Researcher: How does a small helical protein hold a surface that is greasy in one place and positively charged in the next? That is the problem at this site on a polyketide cyclase/dehydrase family protein from Mycobacteriaceae. Oily side chains can bury themselves against part of it, but lysines and arginines sit close by and want acidic or polar partners. Both structures and outcomes here are computed: we are discussing predicted shifts in binding, and no experiment has measured them.

Target sequence: MAVRTSRKLVIEAPPEAIMDALADVEALLSYTPAYRRVEILDRYDDGRPHHVRLAVKVLGRVDEELLEFRWGPDWLVWDAAQTKQQYAQHVEYTLRPDHVGTSTTVTVDVTVEPDSLIPDYFIKRAGKTIIDAANEGLRQRVLRGKASDQPE
Starting binder, 91 residues: SEDEEIEELFDEFISAAKKGEPIEKIIEIPAKILRKSPLNKSEAESLVRYLGYQFVKENGPKFSPSESGELRERQLRLQEALLELVREMFQ

Backbone model:
């Protein structure tokens, strides 16, 4: 049975800055406690990550995921191969700027097909917690990048 | 927050299983998870079956293949205790 979670966050930045921050996937370790290891296995010609290995701690267990990323100008999608705890995982990031272009709504849609007896209640709450931490960390990183646009 | 408390309780359960703590002590952790979670009886039963499986998985490496009967007996004792807890909660 698929478990779906959708979370939104407004980031006071244009989509391009947010997409660049999303491409820095190793930074996830610095602000998303559930993510224990991130390894970029290869990249597209433009330097954006293509295959990523991710270790995620959820509900007392660490799951090793192999992710395949696909990138657009204002969206990111990844799919996870089957793991010990799930048959499939699909994640979509969709960016929608306001008409002024100074703020962007980031929507994260996660679909998990769990391979366990754990009630969906726990999977949904864990997903919300992970996504919210990742989104707030992303926001802080993007905004810090704007503030430090001067030479270092 | 309540979400962080739930995650900590799952961590605590896994840790207790790895340590091989007595069933009587381990059962207190699922009881806390159940009290903090708005589950119906069927969901509560699914949770306790899940935790029983996780217990065997985490505690099993301590036993040789020839000790599999002992591991099964520990799992059954935990499952029985957890199912009784569920029965009491959903009388």
């Amino acid at each position: 049975m698929a478990v779906r979670t959708s979370r939104k966050l407004v980031i006071e930045a244009p989509p391009e800055a947010i997409m660049d921050a999303l491409a820095d996937v190793e930074a996830l370790l610095s602000y998303t406690p559930a993510y224990r290891r991130v390894e970029i296995l290869d990249r597209y010609d433009d330097g954006r990550p293509h295959h990523v290995r991710l270790a995620v701690k959820v509900l007392g267990r660490v799951d090793e995921e192999l992710l395949e990323f696909r990138w657009g100008p204002d969206w990111l999608v990844w799919d996870a191969a089957q793991t010990k705890q799930q048959y499939a995982q699909h994640v979509e990031y969709t960016l929608r700027p306001d008409h002024v272009g100074t703020s962007t709504t980031v929507t994260v849609d996660v679909t998990v097909e769990p391979d366990s007896l754990i009630p969906d209640y726990f999977i949904k709450r864990a997903g919300k917690t992970i996504i919210d931490a990742a989104n707030e960390g992303l926001r802080q990183r993007v905004l810090r990048g704007k503030a430090s646009d001067q030479p270092e | 927050s309540e979400d962080e408390e739930i995650e900590e309780l799952f961590d605590e359960f896994i840790s207790a299983a790895k340590k091989g703590e007595p069933i009587e002590k381990i059962i207190e952790i699922p009881a806390k998870i159940l009290r903090k979670s708005p589950l119906n009886k069927s969901e509560a039963e699914s949770l306790v079956r899940y935790l029983g499986y996780q217990f065997v998985k985490e505690n099993g490496p301590k036993f040789s293949p020839s000790e599999s009967g002992e591991l099964r007996e520990r799992q059954l004792r935990l499952q029985e205790a957890l199912l009784e807890l569920v029965r009491e909660m959903f009388q």

How does the starting binder divide the work?

Modeller: Its helix 1 carries most of the polar contacts. Binder D3 forms a salt bridge with target R125, binder D11 another with target K57, and binder E7 hydrogen-bonds to the backbone of target L59. Binder I6, F10, I33, L39 and L47 pack around target F122. On helix 3, binder Y50 covers target L117 and I118, while binder Q54 hydrogen-bonds to target R61. One oddity is binder K57, a positive charge close to target R61.

Researcher: Start with E7S/Q54Y, one substitution on helix 1 and one on helix 3. What happens to the two hydrogen bonds?

Modeller: The predicted effect is negative, and the starting binder remains the working design. Both hydrogen bonds go: neither S7 nor Y54 keeps a steady contact with the target. Binder E58 picks up a salt bridge with target R61, which evidently doesn't compensate. A likely reason is the lost polar contacts, though the pair can't say which substitution matters more.

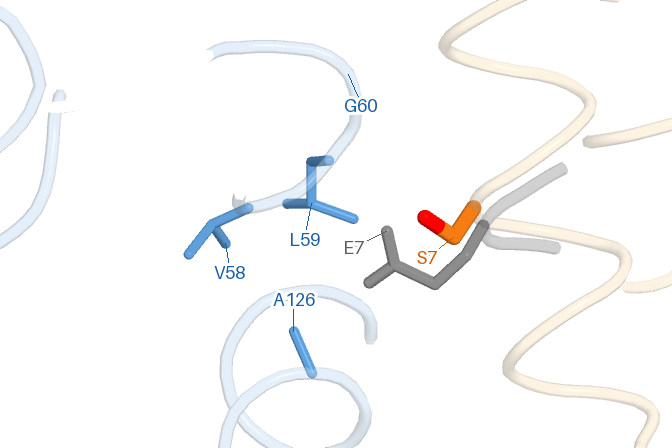
E7S, with target V58, L59, G60 and A126; the old side chain is gray, the new one orange and the target's residues blue. Dashes in these pictures mark polar contacts in a single prediction; the description keeps to bonds found in a majority of the models.

Researcher: Next is D3I alone, near the start of helix 1. It trades a charge for a branched, oily side chain beside target R125.

Modeller: A large predicted loss, so D3 stays. I3 still packs against target R125 and also reaches target T129, but the salt bridge is gone. Binder S37 loses its contact with target Y121 as well, while E58 gains a salt bridge with target R61. The inference is that an arginine here is better answered by a negative charge than by grease.

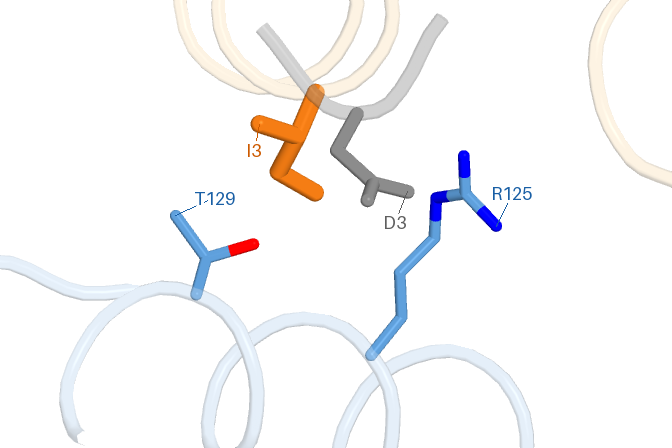
D3I beside target R125 and T129.

Researcher: Now I33L/L47I, which only reshuffles similar oily side chains on helices 2 and 3. Does shape matter that much?

Modeller: By the model, this variant is much less likely to bind, and it is not kept. Yet L33 still packs on target F122, and I47 touches target P119 and F122 as before, plus I118. Binder Q54 stops packing on target R61, and E58 forms a salt bridge there. These contacts don't account for so large a drop, and the two substitutions aren't separated.

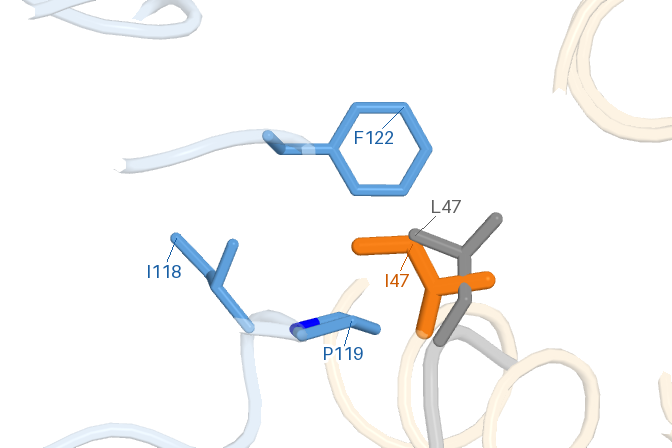
L47I, with target I118, P119 and F122.

Researcher: D3E/F10K keeps the acid at position 3 but lengthens it, and puts a lysine where helix 1 has a phenylalanine.

Modeller: This is computed to be strongly unfavorable, and the working design is unchanged. The model can't settle on a reliable placement for the variant, so there are no new contacts to read. In the working design, F10 packs on target L59 and F122. A charged lysine is probably a poor substitute among those oily residues, but D3E came along too, so the blame can't be assigned.

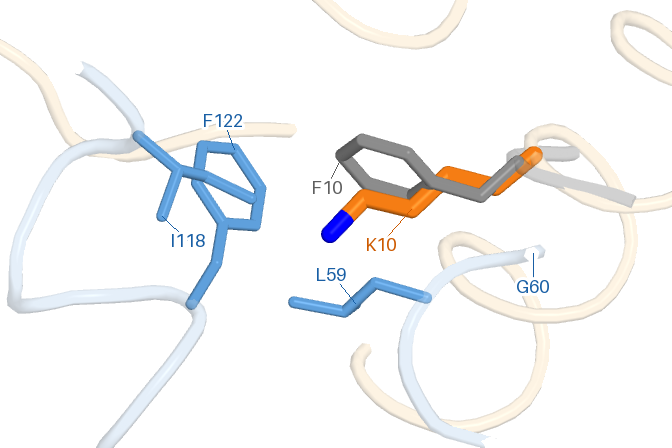
F10K, laid onto the earlier design's pose, with target L59, G60, I118 and F122.

Researcher: I14F is a single substitution further along helix 1, where I14 packs on target G60. What does the larger aromatic ring do?

Modeller: It brings a predicted gain, and I14F is carried forward into the working design. F14 keeps the contact with target G60 and adds packing against target R61. Since nothing else changes, the gain belongs to this substitution. The broader aromatic surface probably covers more of the target at this spot.

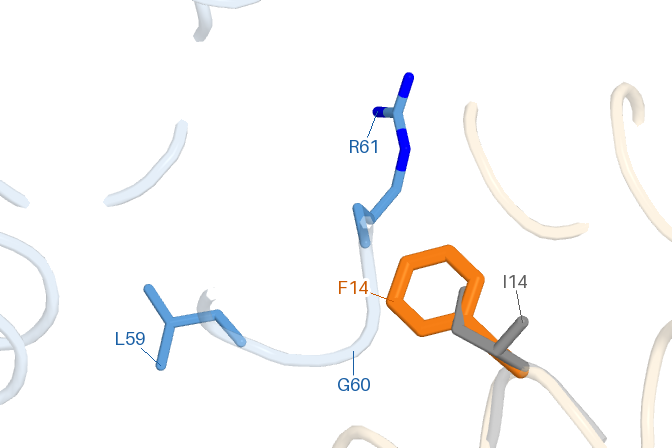
I14F, with target L59, G60 and R61.

Researcher: With F14 in place, consider P30G/Y53K. P30 is on helix 2 and Y53 on helix 3, and neither has a steady target contact.

Modeller: The model puts this variant at a disadvantage, so neither substitution is kept. G30 still makes no steady contact, and K53 only grazes target L117. Elsewhere the changes even look helpful: binder K57 is no longer crowding target R61, and E58 forms a salt bridge with it. The interface contacts leave the loss unexplained.

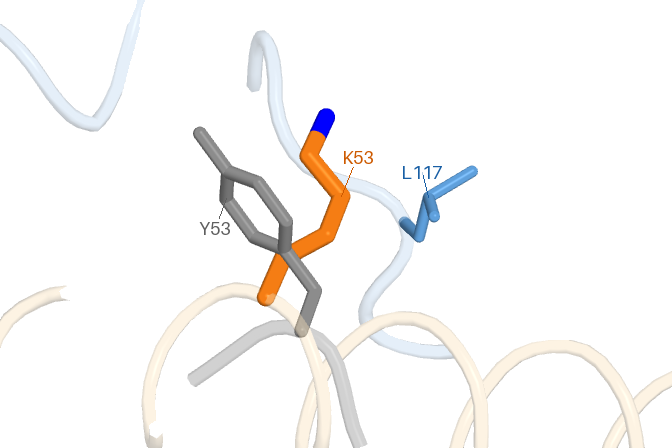
Y53K near target L117.

Researcher: E7P/I33L returns to two positions already seen, now with a proline in the middle of helix 1.

Modeller: A predicted loss again, and the working design stands. P7 has no steady contact, so the hydrogen bond to the backbone of target L59 disappears, and L33 meets target F122 only lightly. Proline has no side-chain group for hydrogen bonding, which may be part of the problem. The share owed to I33L is unknown.

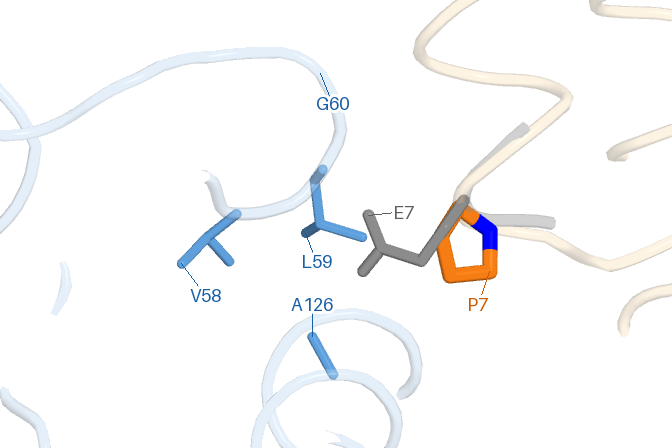
E7P, with target V58, L59, G60 and A126.

Researcher: E7K/D11N/E43K shifts the binder's charge sharply. Two acids become lysines, and D11, the partner of target K57, becomes a neutral asparagine.

Modeller: The predicted effect is negative, and large; all three substitutions are dropped. No trustworthy pose comes out, so the new side chains can't be assigned contacts. What is at stake is clear from the working design: E7's hydrogen bond at target L59, D11's salt bridge with target K57, and E43's packing on target P119. Adding positive charge near a positive target surface probably hurts, though the three effects are not separated.

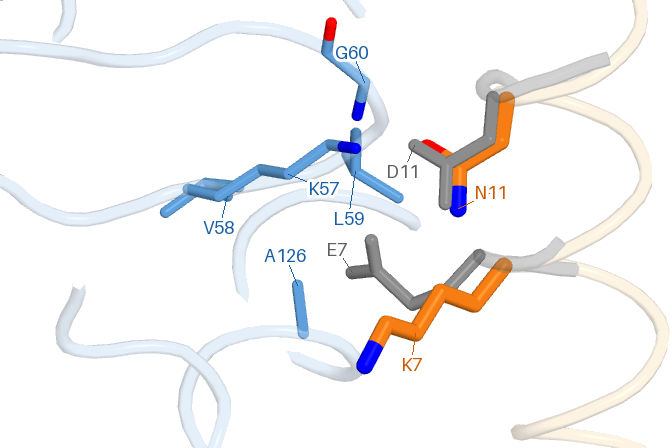
E7K and D11N, with target K57, V58, L59, G60 and A126.

Researcher: E2K/K36L/L47F also changes three positions. Only L47, on helix 3, has a steady contact at present, with target P119 and F122.

Modeller: This one is computed to be favorable, and all three substitutions join the working design. F47 packs on the same two target residues as L47 did. K2, on helix 1, lightly touches target Y121, and L36, on helix 2, has no steady contact. An aromatic ring suits the oily pocket edge at position 47, which may help, but the trio shares the credit.

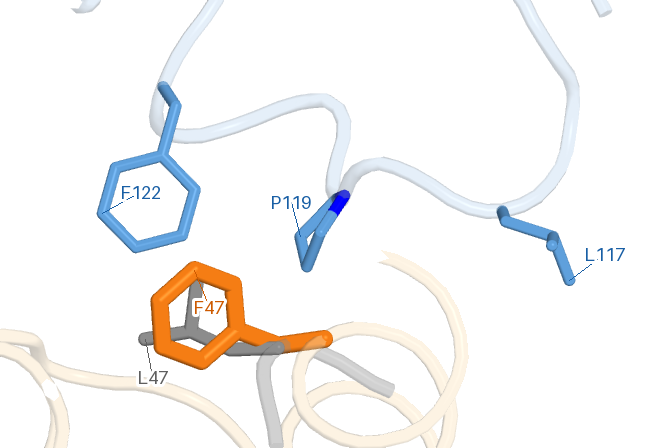
L47F, with target L117, P119 and F122.

Researcher: Then D3T/E7W, on helix 1. Threonine can still hydrogen-bond, and tryptophan offers a lot of surface.

Modeller: The variant is less likely to bind, by the model, and is not adopted. T3 does hydrogen-bond to target R125 and pack on it, but without the salt bridge. W7 packs on target L59, R125 and A126, so it gains surface while losing E7's hydrogen bond to the L59 backbone. The inference is that extra packing doesn't repay the lost acidic groups, taken together.

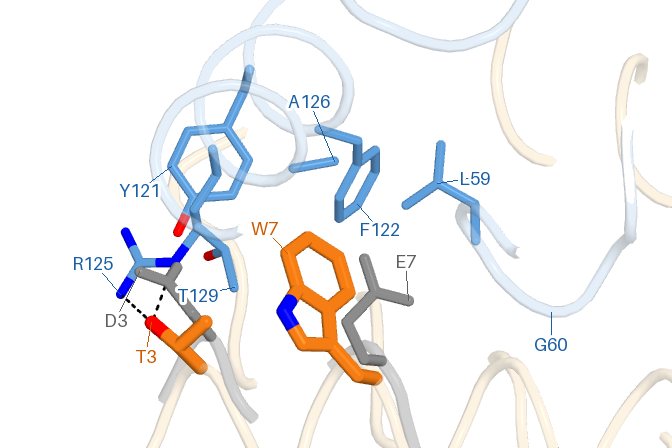
D3T and E7W, with target L59, G60, Y121, F122, R125, A126 and T129.

Researcher: F14D tests the earlier aromatic substitution directly, putting a small acid in its place on helix 1.

Modeller: A large predicted loss, so F14 remains. D14 makes a salt bridge with target R125, but the binder sits differently on the target, and F14's packing on target G60 and R61 is gone. One new charge pair apparently can't replace what the ring provides.

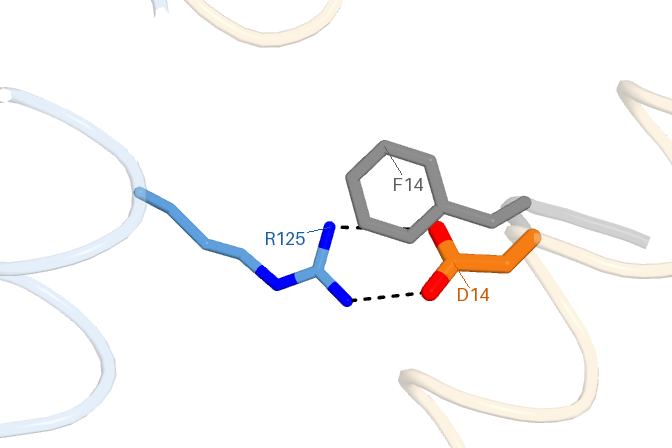
F14D, with the old binder laid onto the new pose, beside target R125.

Researcher: E7R is a single substitution, so it isolates position 7. It swaps the acid for a long, positive side chain.

Modeller: The computed result is strongly unfavorable, and E7 stays. The model finds no dependable pose, so R7's own contacts can't be described. The loss does belong to this substitution alone. Arginine reverses the charge next to a target surface that already carries K57, R61 and R125, and repulsion is the probable reason.

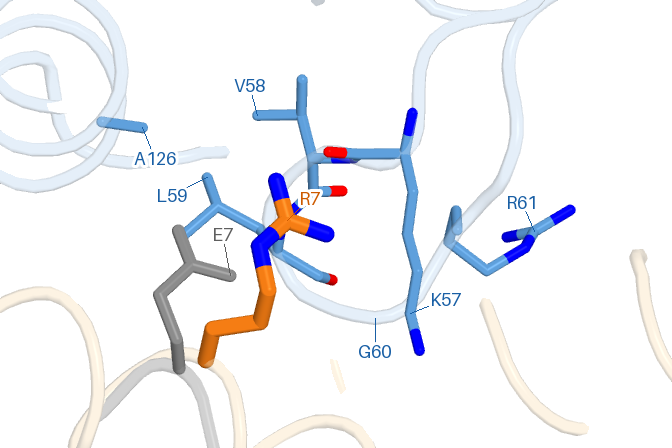
E7R, laid onto the earlier design's pose, with target K57, V58, L59, G60, R61 and A126.

Researcher: What about the awkward lysine on helix 3? K57Q removes its positive charge near target R61 but keeps a polar side chain.

Modeller: The model sees essentially no change, so the working design keeps K57. Q57 makes only slight contact with target R61. Removing the like charge seems to be worth little when no firm contact takes its place.

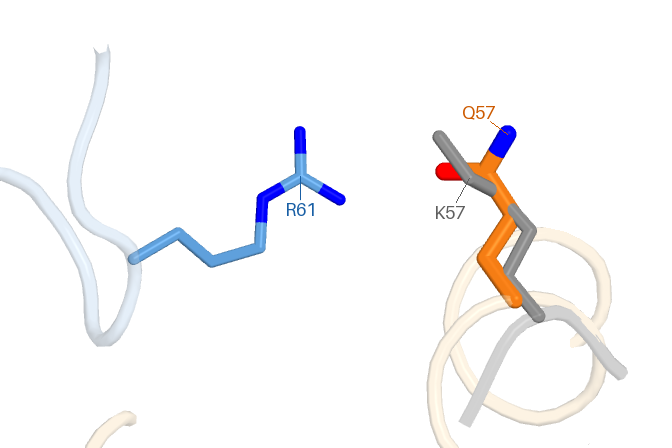
K57Q near target R61.

Researcher: E43Q/K57E/Q75M goes further at position 57, to a negative charge. It also neutralizes E43 on helix 3 and puts an oily residue at 75 on helix 4.

Modeller: A predicted loss, and none of the three is kept. The binder takes up a different pose, in which E57 only brushes target T129 instead of pairing with target R61. Q43 loses the packing on target P119, and M75, like Q75 before it, has no steady contact. With the pose shifted and three substitutions mixed, this isn't a clean test of K57E.

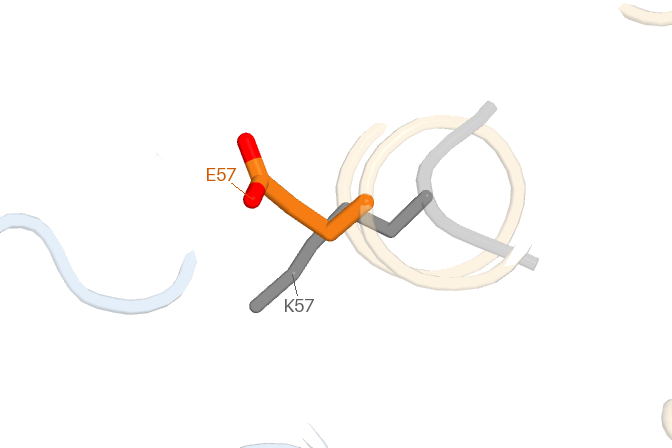
K57E, with the old binder laid onto the new pose; no target residue is close enough to be drawn.

Researcher: D11S/K57E places the same glutamate in a different pairing. On helix 1, serine replaces the acid that holds target K57.

Modeller: The predicted effect is positive, and both substitutions enter the working design. Binder E57 now forms a salt bridge with target R61, where the binder's lysine had been a like charge. S11 gives up the salt bridge with target K57 but hydrogen-bonds to it. Binder E7 also gains a hydrogen bond to the backbone of target G60, and binder R49 and Y53 pack on target L117. Turning a clash of charges into an attraction plausibly helps, but the pair was not split.

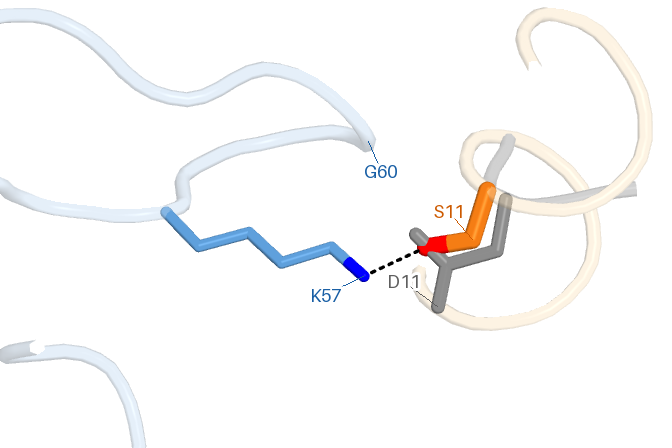
D11S, with target K57 and G60.

Researcher: R49M, on helix 3, replaces a charged side chain with an oily one against target L117.

Modeller: No meaningful difference is predicted, and R49 stays in the working design. M49 touches target L117 more lightly than R49 does. Its oily character seems to bring no advantage here.

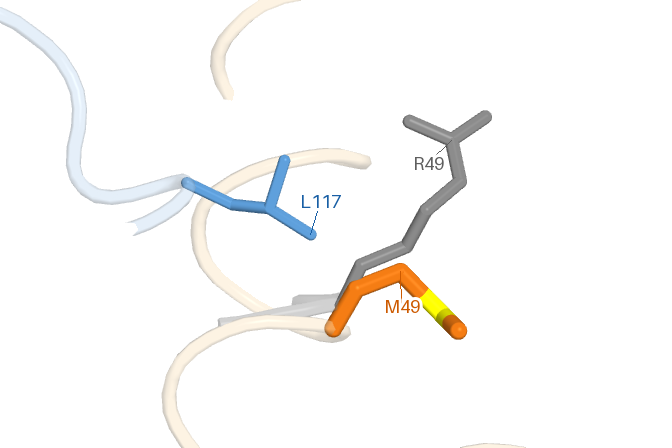
R49M beside target L117.

Researcher: Which design stands at the end, and how does it compare with the start?

Modeller: It is the working design with I14F, E2K/K36L/L47F and D11S/K57E, and it is predicted to bind far better than the starting binder. The model is confident in its interface, though whether it binds in reality is unknown.

Final binder: SKDEEIEELFSEFFSAAKKGEPIEKIIEIPAKILRLSPLNKSEAESFVRYLGYQFVEENGPKFSPSESGELRERQLRLQEALLELVREMFQ

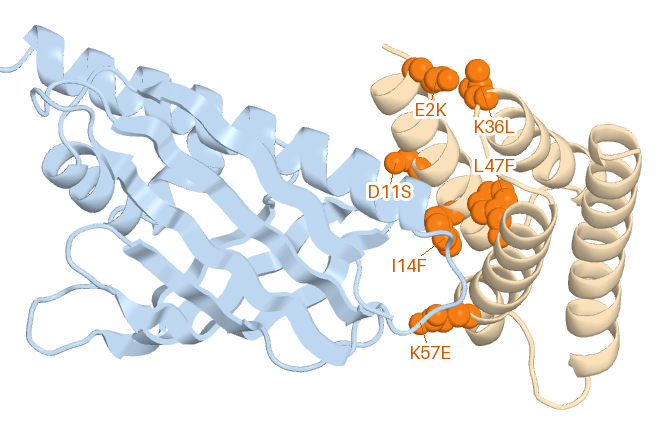
The whole final complex, target pale blue and binder pale orange, with the side chains that differ from the start as orange spheres.

Researcher: So what does this target want from a binder?

Modeller: The predictions favor acids facing the target's positive residues. D3 pairs with target R125, and neither isoleucine nor, in a joint variant, threonine matches it. E7 is the most heavily tested position: serine, proline, tryptophan, lysine and arginine all appear in losing variants, and arginine fails alone. E57 looks useful when it reaches target R61, as it does beside S11, but not in the shifted pose.

Position 14 wants a large aromatic side chain: phenylalanine beats isoleucine and aspartate, each in a single-substitution comparison. Phenylalanine at 47 is favored too, with less certainty, because it came with two other substitutions. F10 and I33 also pack on target F122, and the variants that change them lose, though always with a partner substitution. I6, L39 and Y50 complete the modelled oily contact but were never varied.

What to avoid is positive charge at position 7, and probably a lysine in place of F10. Nor should a new contact be taken as a gain in itself: D14 finds a salt bridge and W7 finds more surface, yet both variants are predicted to lose.